Designing a nanobody against a Bradyrhizobium DUF1963 domain-containing protein

Target sequence: MTPLMERLLERLQTGWRPKADEIDMRFPQRAMARWEFWPSRHASRPHMLIAGWPVDDDGAWPQFTEQVLWIDEDLEWALCEDGFWWL

Starting nanobody, numbered sequentially: EVQLVESGGGLVQAGDSLRLSCTASGRTFSILPLAWFRQAPGKEREFVSVIQGALGSTDYADSVRGRFSISADSAKNTVYLQMNSLKPEDTAVYYCAVSNILLLDGLTGPRSFRHWGQGTQVTVSS

Modelled complex:
């Protein structure tokens, strides 16, 4: 986890929530449709992914996020190791 | 928003068992870590146990490991804390809490938890 991700997680802990124009430009921002949580239950590193279709992706197979770090209480977005995902 | 209600506290004797329940609401219950903390009079709130049921992960404070067991019933949106071999030192108000952080490793500080129940009193007499 990068120092930038650590600072973002700390800010979220204070009660701050992102608006689209408040996201650090160094984070990739993407949106995902038809998504679901995908638990990865490896014995040494259990973690959560999100599987689905990035918006404007008409491919035949779903894509996976990297590990989910923080999930919005209303399921409108998630912070993952590969960036910010609007859900 | 997540709402949490604890129940099951009471007065028991040393050596007894007690089971606490935490019933949660909200759309993210089954995917968020849920923890028990406790606060004895004059002390800081301390970590007891945490579960992330979707990942099959649990952890315990050293002071309760082997005596307490955390489990979940996702059909009832309820997490249980089974407390065996209770000691007077276990006397505290017990709180359940939920975190938006999905990294279970090191998730033991109360600052990592944003939603808290109102607590249930456990008193263990000698």
């Amino acid at each position: 986890m990068t120092p930038l991700m650590e600072r973002l997680l700390e800010r979220l802990q204070t009660g701050w929530r992102p608006k689209a124009d408040e996201i650090d430009m160094r984070f990739p921002q993407r949106a995902m449709a038809r998504w679901e949580f995908w638990p990865s239950r490896h014995a040494s590193r259990p973690h959560m992914l999100i599987a689905g279709w990035p918006v404007d992706d008409d491919g035949a197979w779903p894509q996976f996020t990297e590990q989910v770090l923080w999930i919005d209480e209303d399921l409108e977005w998630a912070l993952c190791e590969d960036g910010f995902w609007w859900l | 928003e997540v709402q949490l209600v604890e129940s099951g506290g009471g007065l028991v004797q040393a050596g007894d068992s007690l089971r606490l329940s935490c019933t949660a609401s909200g759309r993210t219950f089954s995917i968020l870590p849920l923890a028990w903390f406790r606060q004895a009079p004059g002390k800081e709130r301390e970590f007891v146990s945490v579960i992330q049921g979707a990942l099959g992960s649990t952890d315990y404070a050293d002071s309760v490991r082997g005596r307490f067991s955390i489990s979940a019933d996702s059909a009832k949106n309820t997490v249980y804390l089974q407390m065996n071999s209770l000691k007077p030192e276990d006397t505290a108000v017990y709180y359940c809490a939920v975190s938006n952080i999905l990294l279970l490793d090191g998730l033991t500080g109360p600052r990592s938890f944003r939603h808290w129940g109102q607590g249930t009193q456990v008193t263990v007499s000698s």

All structures here are computer-generated, and all binding effects are predicted from them rather than measured.

Problem: The binder's Leu55 rests against target Pro39, Pro46, His47 and Met48, and its Ile101 against target Gln13 and Trp70. What does Leu55→Phe + Ile101→Asp do?

Solution: The variant ranks lower than the parent sequence, the best design so far, and cannot be placed reliably on the target. Burying a charge beside Trp70 may be costly, but the two substitutions are not separated.

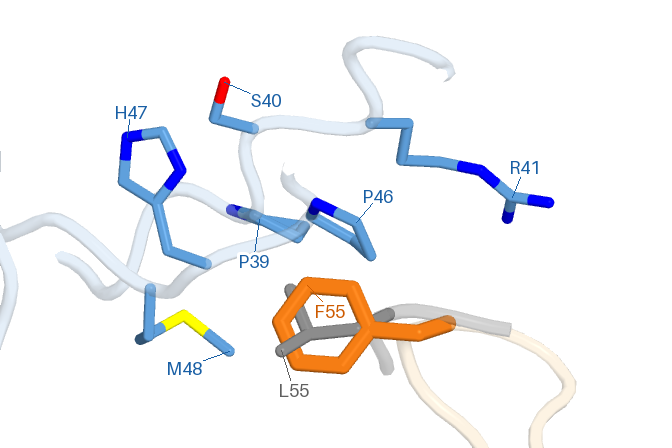
Leu55→Phe near Pro39, Pro46, His47 and Met48, with the old side chain gray, the new one orange and target residues blue. Only one of the repeated predictions is pictured each time, with dashes for its possible hydrogen bonds; a bond that most other predictions lack is treated as absent in the text.

Problem: What about Ile101→Leu alone, at that contact with the target's Gln13 and Trp70?

Solution: Predicted affinity is higher, and this becomes the parent sequence. Leu101 keeps Trp70 but leaves Gln13, while binder Leu103 loses target Gln67. Leucine's shape may suit the tryptophan better, though no added contact explains the gain.

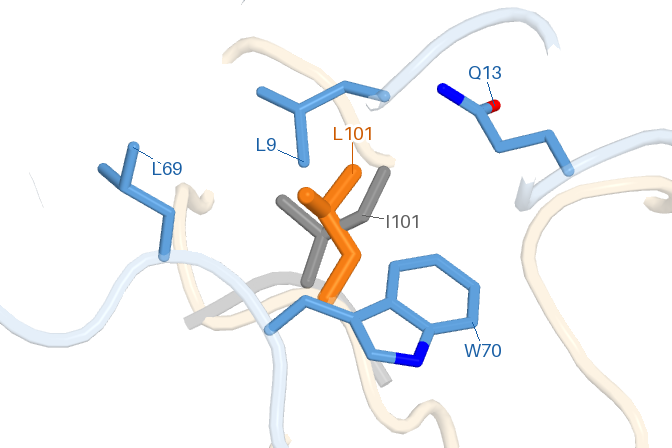
Ile101→Leu near target Gln13 and Trp70.

Problem: Binder Gly53 grazes target Arg41, Ala54 makes a backbone hydrogen bond to it, and Leu55 lies by the target's prolines. How does Gly53→Ala + Ala54→Thr + Leu55→Gln fare?

Solution: It ranks lower. The Arg41 bond disappears, and Gln55 bonds to the target's His47 backbone but gives up Pro39 and Met48. The new polar contact probably cannot repay those losses.

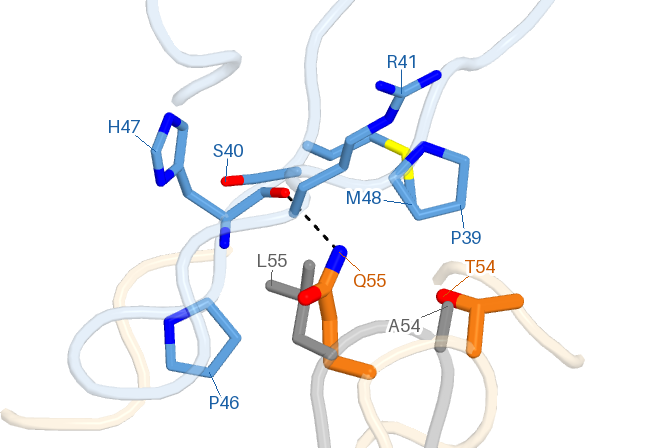
Leu55→Gln and Ala54→Thr near target Pro39, Arg41, His47 and Met48.

Problem: Binder Ile31 touches target Phe37 and Met48, Leu55 shares Met48, and Leu103 meets target Leu69. What follows from Ile31→Val + Leu55→Asp + Leu103→Ile?

Solution: The set is predicted to be severely damaging, and no dependable binding arrangement emerges. Aspartate in a largely nonpolar patch is a plausible cause, though not an isolated one.

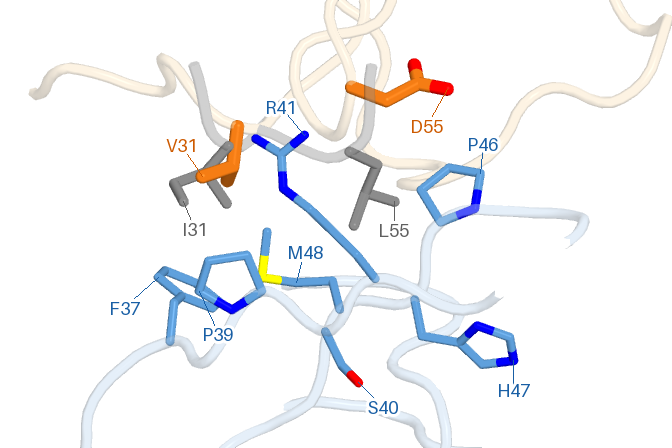
Leu55→Asp and Ile31→Val near target Phe37, Pro39, Pro46 and Met48.

Problem: Binder Leu103 contacts target Leu69, while Gly109 has no lasting partner. What comes of Leu103→Val + Gly109→Arg?

Solution: The pair ranks higher and is carried forward. Val103 still reaches Leu69, so a smaller side chain seems sufficient, and Arg109 makes no stable contact. The source of the gain is unclear.

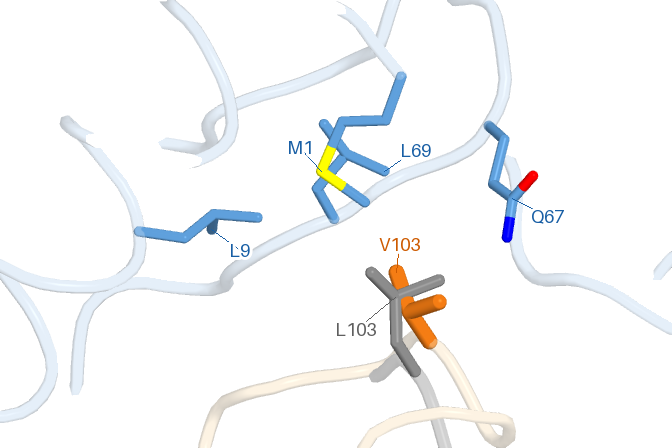
Leu103→Val near target Gln67 and Leu69.

Problem: Binder Asn100 lies against target Trp70 and bonds to the Ile71 backbone through both its main chain and side chain. What happens with Asn100→Met?

Solution: It is predicted to be tolerated, leaving the parent sequence unchanged. Methionine keeps the main-chain bond and touches target Trp70, Ile71 and Glu73, perhaps offsetting the lost side-chain bond.

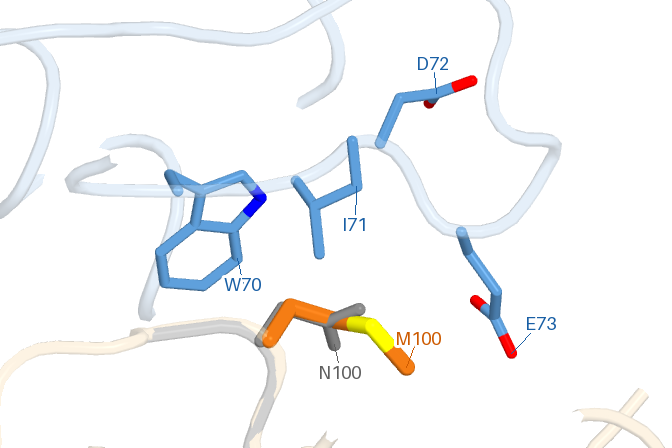
Asn100→Met near target Trp70, Ile71 and Glu73.

Problem: Binder Leu102 nestles among target Met48, Val68 and Ile71 and pairs its backbone with Leu69. How does Leu102→Ile compare?

Solution: Predicted affinity is lower. The backbone bond survives, but Ile102 touches Leu69 instead of Met48, and binder Val103 loses Leu69. Despite gains elsewhere, branching nearer the backbone seems to fit poorly.

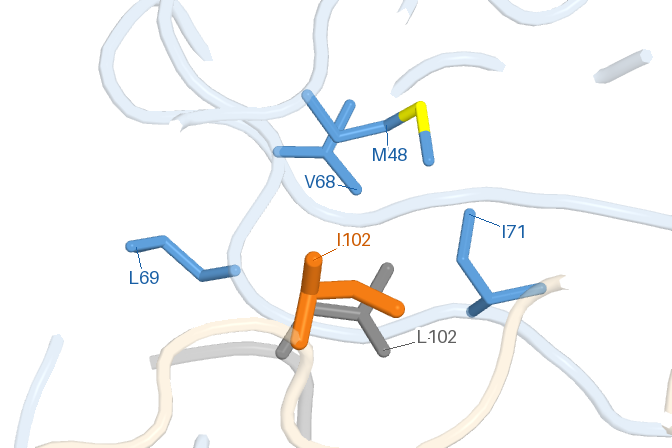
Leu102→Ile near target Met48, Val68, Leu69 and Ile71.

Problem: Binder Ala54 has its backbone bond to target Arg41, and Gly56 has no regular contact. What does Ala54→Ser + Gly56→Asp bring?

Solution: The rank is about the same, and neither is kept. Ser54 preserves the bond and Asp56 forms a salt bridge with Arg41, which may be worth little if exposed to water.

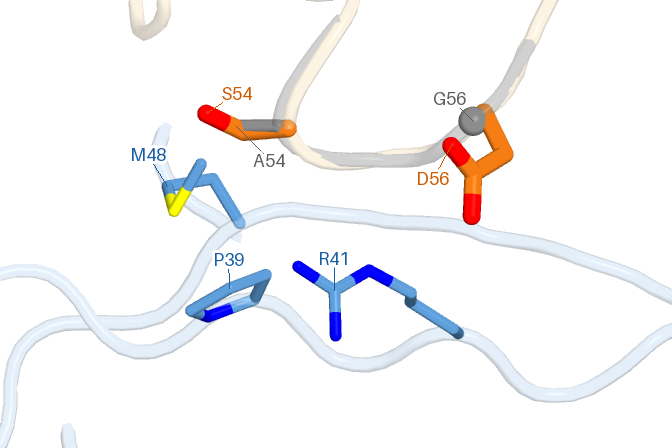
Ala54→Ser and Gly56→Asp near target Pro39 and Arg41.

Problem: Binder Asn100 engages target Trp70 and Ile71, and Asp105 forms a salt bridge with target Arg45. What is the effect of Asn100→Val + Asp105→Tyr?

Solution: Predicted affinity is much lower, with no trustworthy model of the complex. Tyrosine removes a charge pair and valine cannot make asparagine's side-chain bond; either change could contribute.

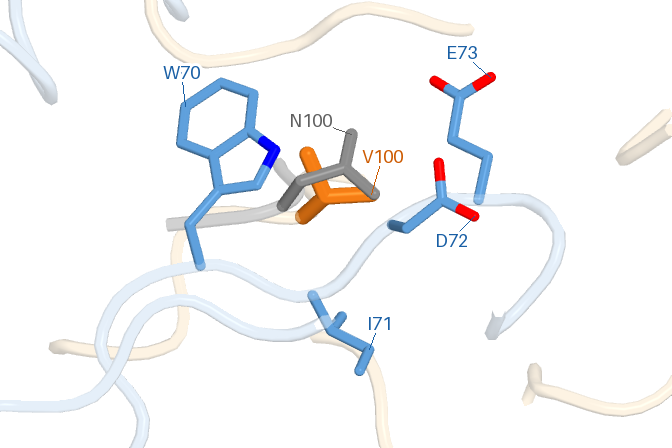
Asn100→Val near target Trp70, Ile71 and Glu73.

Problem: At that same site beside target Trp70 and Ile71, what does Asn100→Arg do alone?

Solution: It ranks far lower. Arg100 keeps the main-chain bond and touches Trp70 and Glu73 without forming a salt bridge, while binder His115 loses its bond to target Glu73. Since methionine is tolerated, arginine's charge or greater length is the likelier problem than the missing asparagine bond.

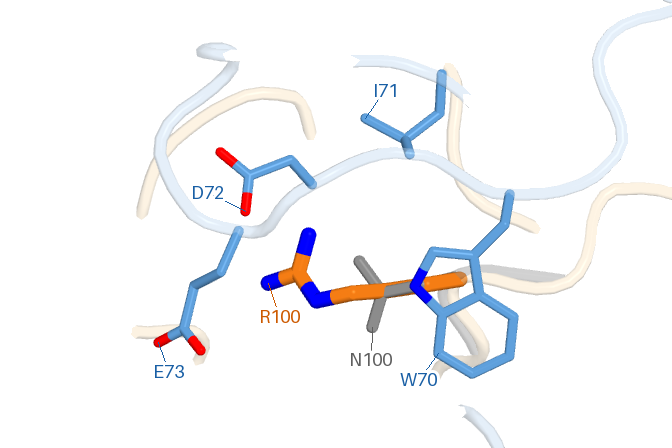
Asn100→Arg near target Trp70, Ile71 and Glu73.

Problem: Binder Leu55 and Leu102 both touch target Met48, the former also Pro39, Pro46 and His47, the latter Val68 and Ile71. How does Leu55→Ile + Leu102→Tyr perform?

Solution: The pair is predicted to be damaging. Both keep their partners and Tyr102 adds side-chain contact with target Leu69, though the His115 bond to target Glu73 goes. Poorer shape matching is possible, but the contacts do not settle it.

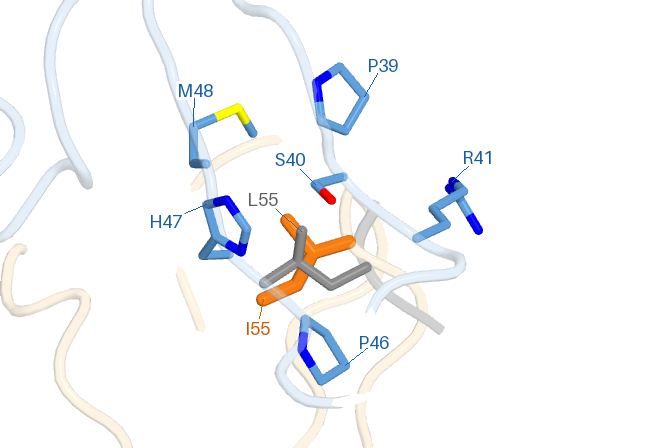
Leu55→Ile near target Pro39, Pro46, His47 and Met48.

Problem: Binder Arg114 touches target Gly15 and, in the starting design, sits near the like charge of target Arg17. What about Arg114→Gln?

Solution: Predicted affinity barely moves, so the parent sequence stays. Gln114 meets target Trp70 and binder Arg111 pairs with target Glu10, but His115 loses its Glu73 bond. These may roughly cancel.

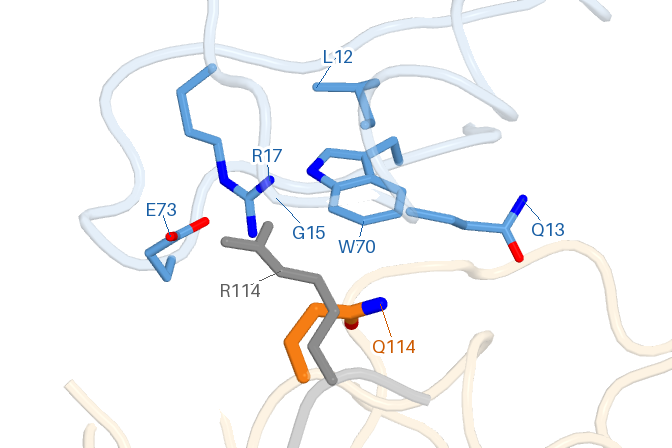
Arg114→Gln near target Gly15, Arg17 and Trp70.

Problem: What does Leu55→Phe do by itself among target Pro39, Pro46, His47 and Met48?

Solution: It ranks lower. The ring touches the same residues, so its bulk or flatness may simply suit them less. The complex still holds together in the model, hinting that Asp101 contributes to the first round's uncertain placement.

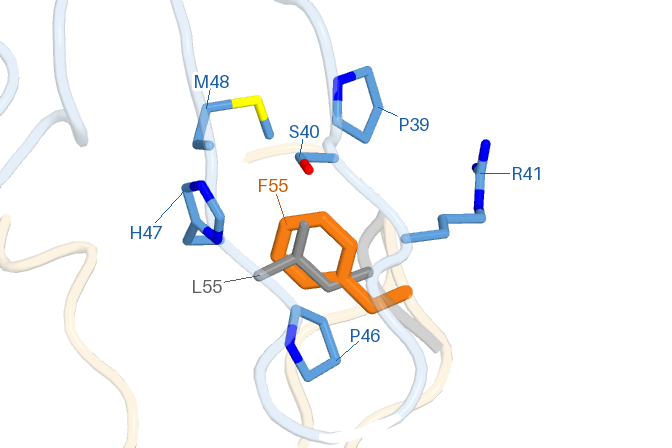
Leu55→Phe near target Pro39, Pro46, His47 and Met48.

Problem: Binder Gly56 lacks a steady partner, and Arg114 touches target Gly15. What results from Gly56→Asp + Arg114→Gln?

Solution: The combination is predicted to be advantageous and becomes the parent sequence. Asp56 pairs with target Arg41 and Gln114 meets Trp70, although Leu55 loses target Met48 and His115 its Glu73 bond. Both substitutions reduce positive charge near target arginines, so small benefits, unseen in their earlier rounds, may add up.

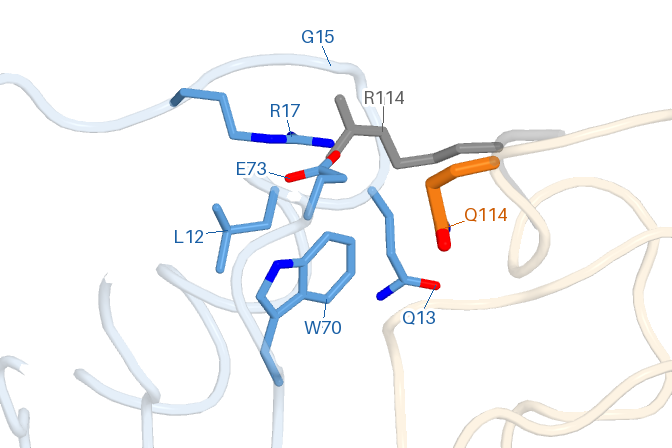
Arg114→Gln near target Gly15, Arg17, Trp70 and Glu73.

Problem: Binder Thr28 touches target Leu75, Leu34 has no consistent contact, and Asn100 engages target Trp70, Ile71 and Glu73. How does Thr28→Leu + Leu34→His + Asn100→Met fare?

Solution: Predicted affinity is higher, and all three are kept. Leu28 spans target Leu75 and Phe37, Met100 keeps the main-chain bond, and His34 makes no steady contact. Binder Leu55 regains Met48, and His115 regains Glu73. Leu28's wider nonpolar contact is an appealing explanation, but it is not tested alone.

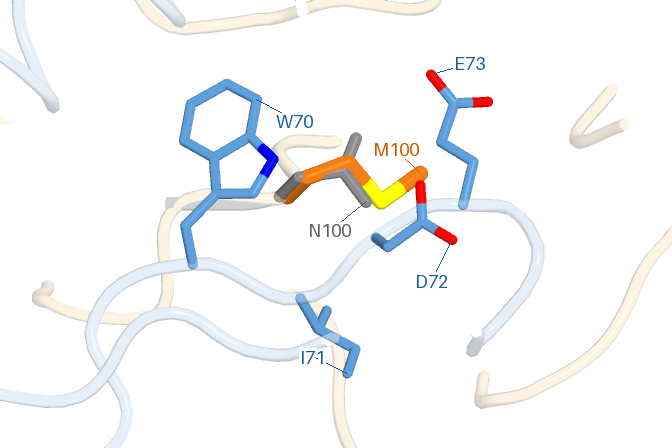
Asn100→Met near target Trp70, Ile71 and Glu73.

Problem: Binder Arg27 leans on target Leu75, and Ile31 on target Phe37 and Met48. What follows from Arg27→Leu + Ile31→Pro?

Solution: The variant ranks lower. Leu27 slips off the target, Pro31 retains only Phe37, and binder Ala54 loses target Pro39. Both replacements are shorter and probably lack the reach.

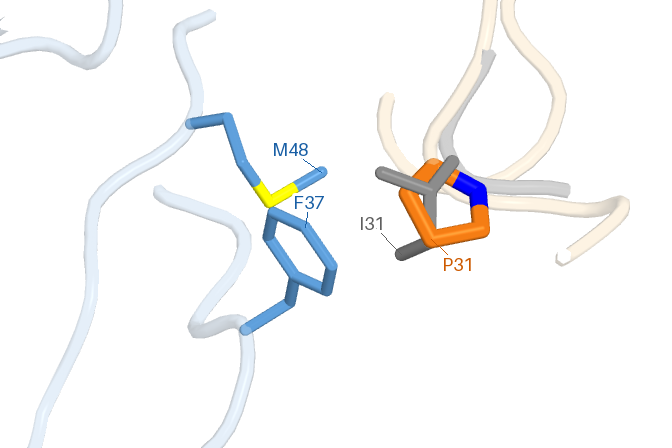
Ile31→Pro near target Phe37 and Met48.

Problem: Binder Arg27 touches target Leu75, Leu101 contacts target Leu9 and Trp70, and Ser112 hydrogen-bonds to target Gln13. What does Arg27→Ile + Leu101→Phe + Ser112→His do?

Solution: Predicted affinity is lower. Ile27 keeps Leu75 and Phe101 adds target Leu69, but His112 only brushes Gln13, and binder Arg111 trades its salt bridge with target Glu10 for a bond to Gln13. The disturbed polar contacts may outweigh the extra packing.

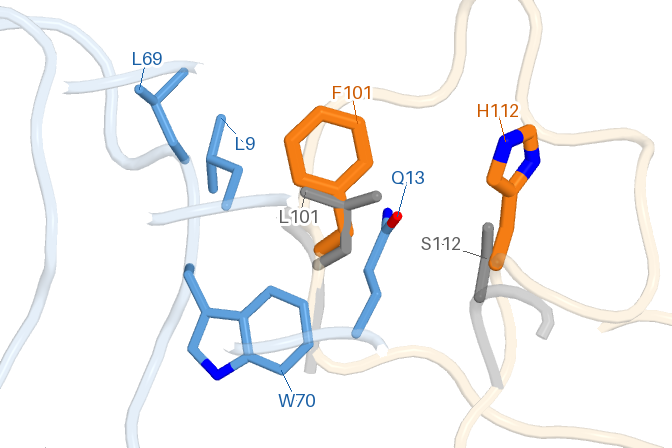
Leu101→Phe and Ser112→His near target Leu9, Gln13, Leu69 and Trp70.

Problem: Binder Ser57 skims target Pro46, and Ser112 bonds to target Gln13. How does Ser57→Arg + Ser112→Val compare?

Solution: It is predicted to be damaging. Arg57 touches Pro46 and bonds to its backbone, but Val112 cannot hydrogen-bond to Gln13 through its side chain. The binder also loses contacts with target Leu9, Glu10 and Pro39. As in the previous round, serine's hydroxyl may be missed.

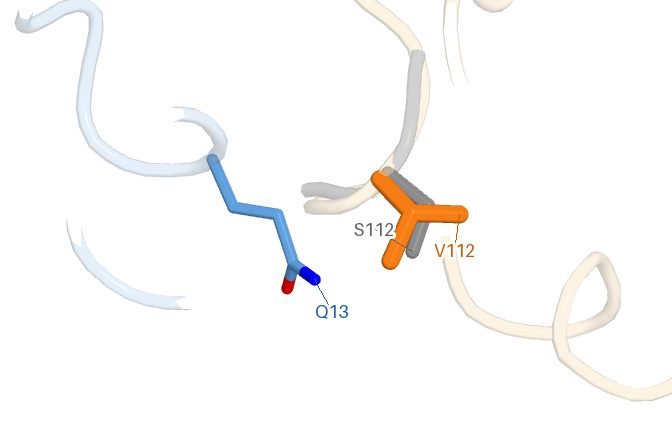
Ser112→Val near target Gln13.

The best design carries Thr28→Leu + Leu34→His + Gly56→Asp + Asn100→Met + Ile101→Leu + Leu103→Val + Gly109→Arg + Arg114→Gln. It ranks far higher than the start, with a confidently modelled interface.

Final sequence: EVQLVESGGGLVQAGDSLRLSCTASGRLFSILPHAWFRQAPGKEREFVSVIQGALDSTDYADSVRGRFSISADSAKNTVYLQMNSLKPEDTAVYYCAVSMLLVLDGLTRPRSFQHWGQGTQVTVSS

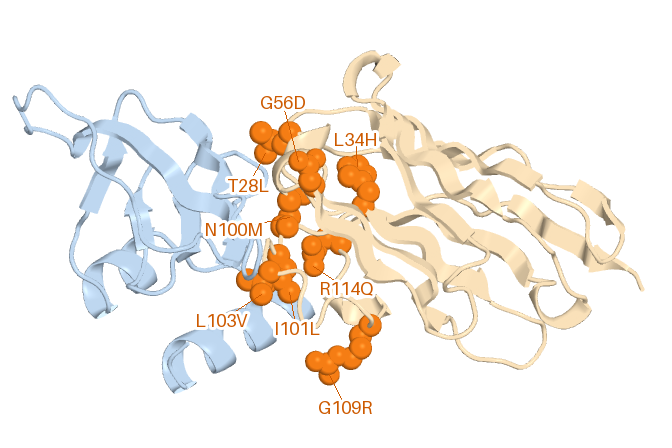
The final complex, with the target pale blue, the binder pale orange and side chains differing from the start as orange spheres.

The predictions favor a binder whose residues 100 and 102 pair their backbones with target Ile71 and Leu69, surrounded by well-fitted nonpolar side chains. Single substitutions support leucine at binder position 101 against target Trp70, at 102 among Met48, Val68 and Ile71, and at 55 by Pro39 and Pro46. Position 100 accepts asparagine or methionine.

On evidence from combined substitutions, they also favor binder Arg27, Leu28 and Ile31 over the target's Phe37, Met48 and Leu75, Val103 against target Leu69, and Ser112 bonding to target Gln13. Asp56 and Gln114 help as a pair, although the Asp56 salt bridge is absent from the final model.

The choices to avoid are arginine at 100, isoleucine at 102, phenylalanine at 55 and, less certainly, aspartate at 55 or 101. On this target, side-chain shape appears to matter more than added bulk.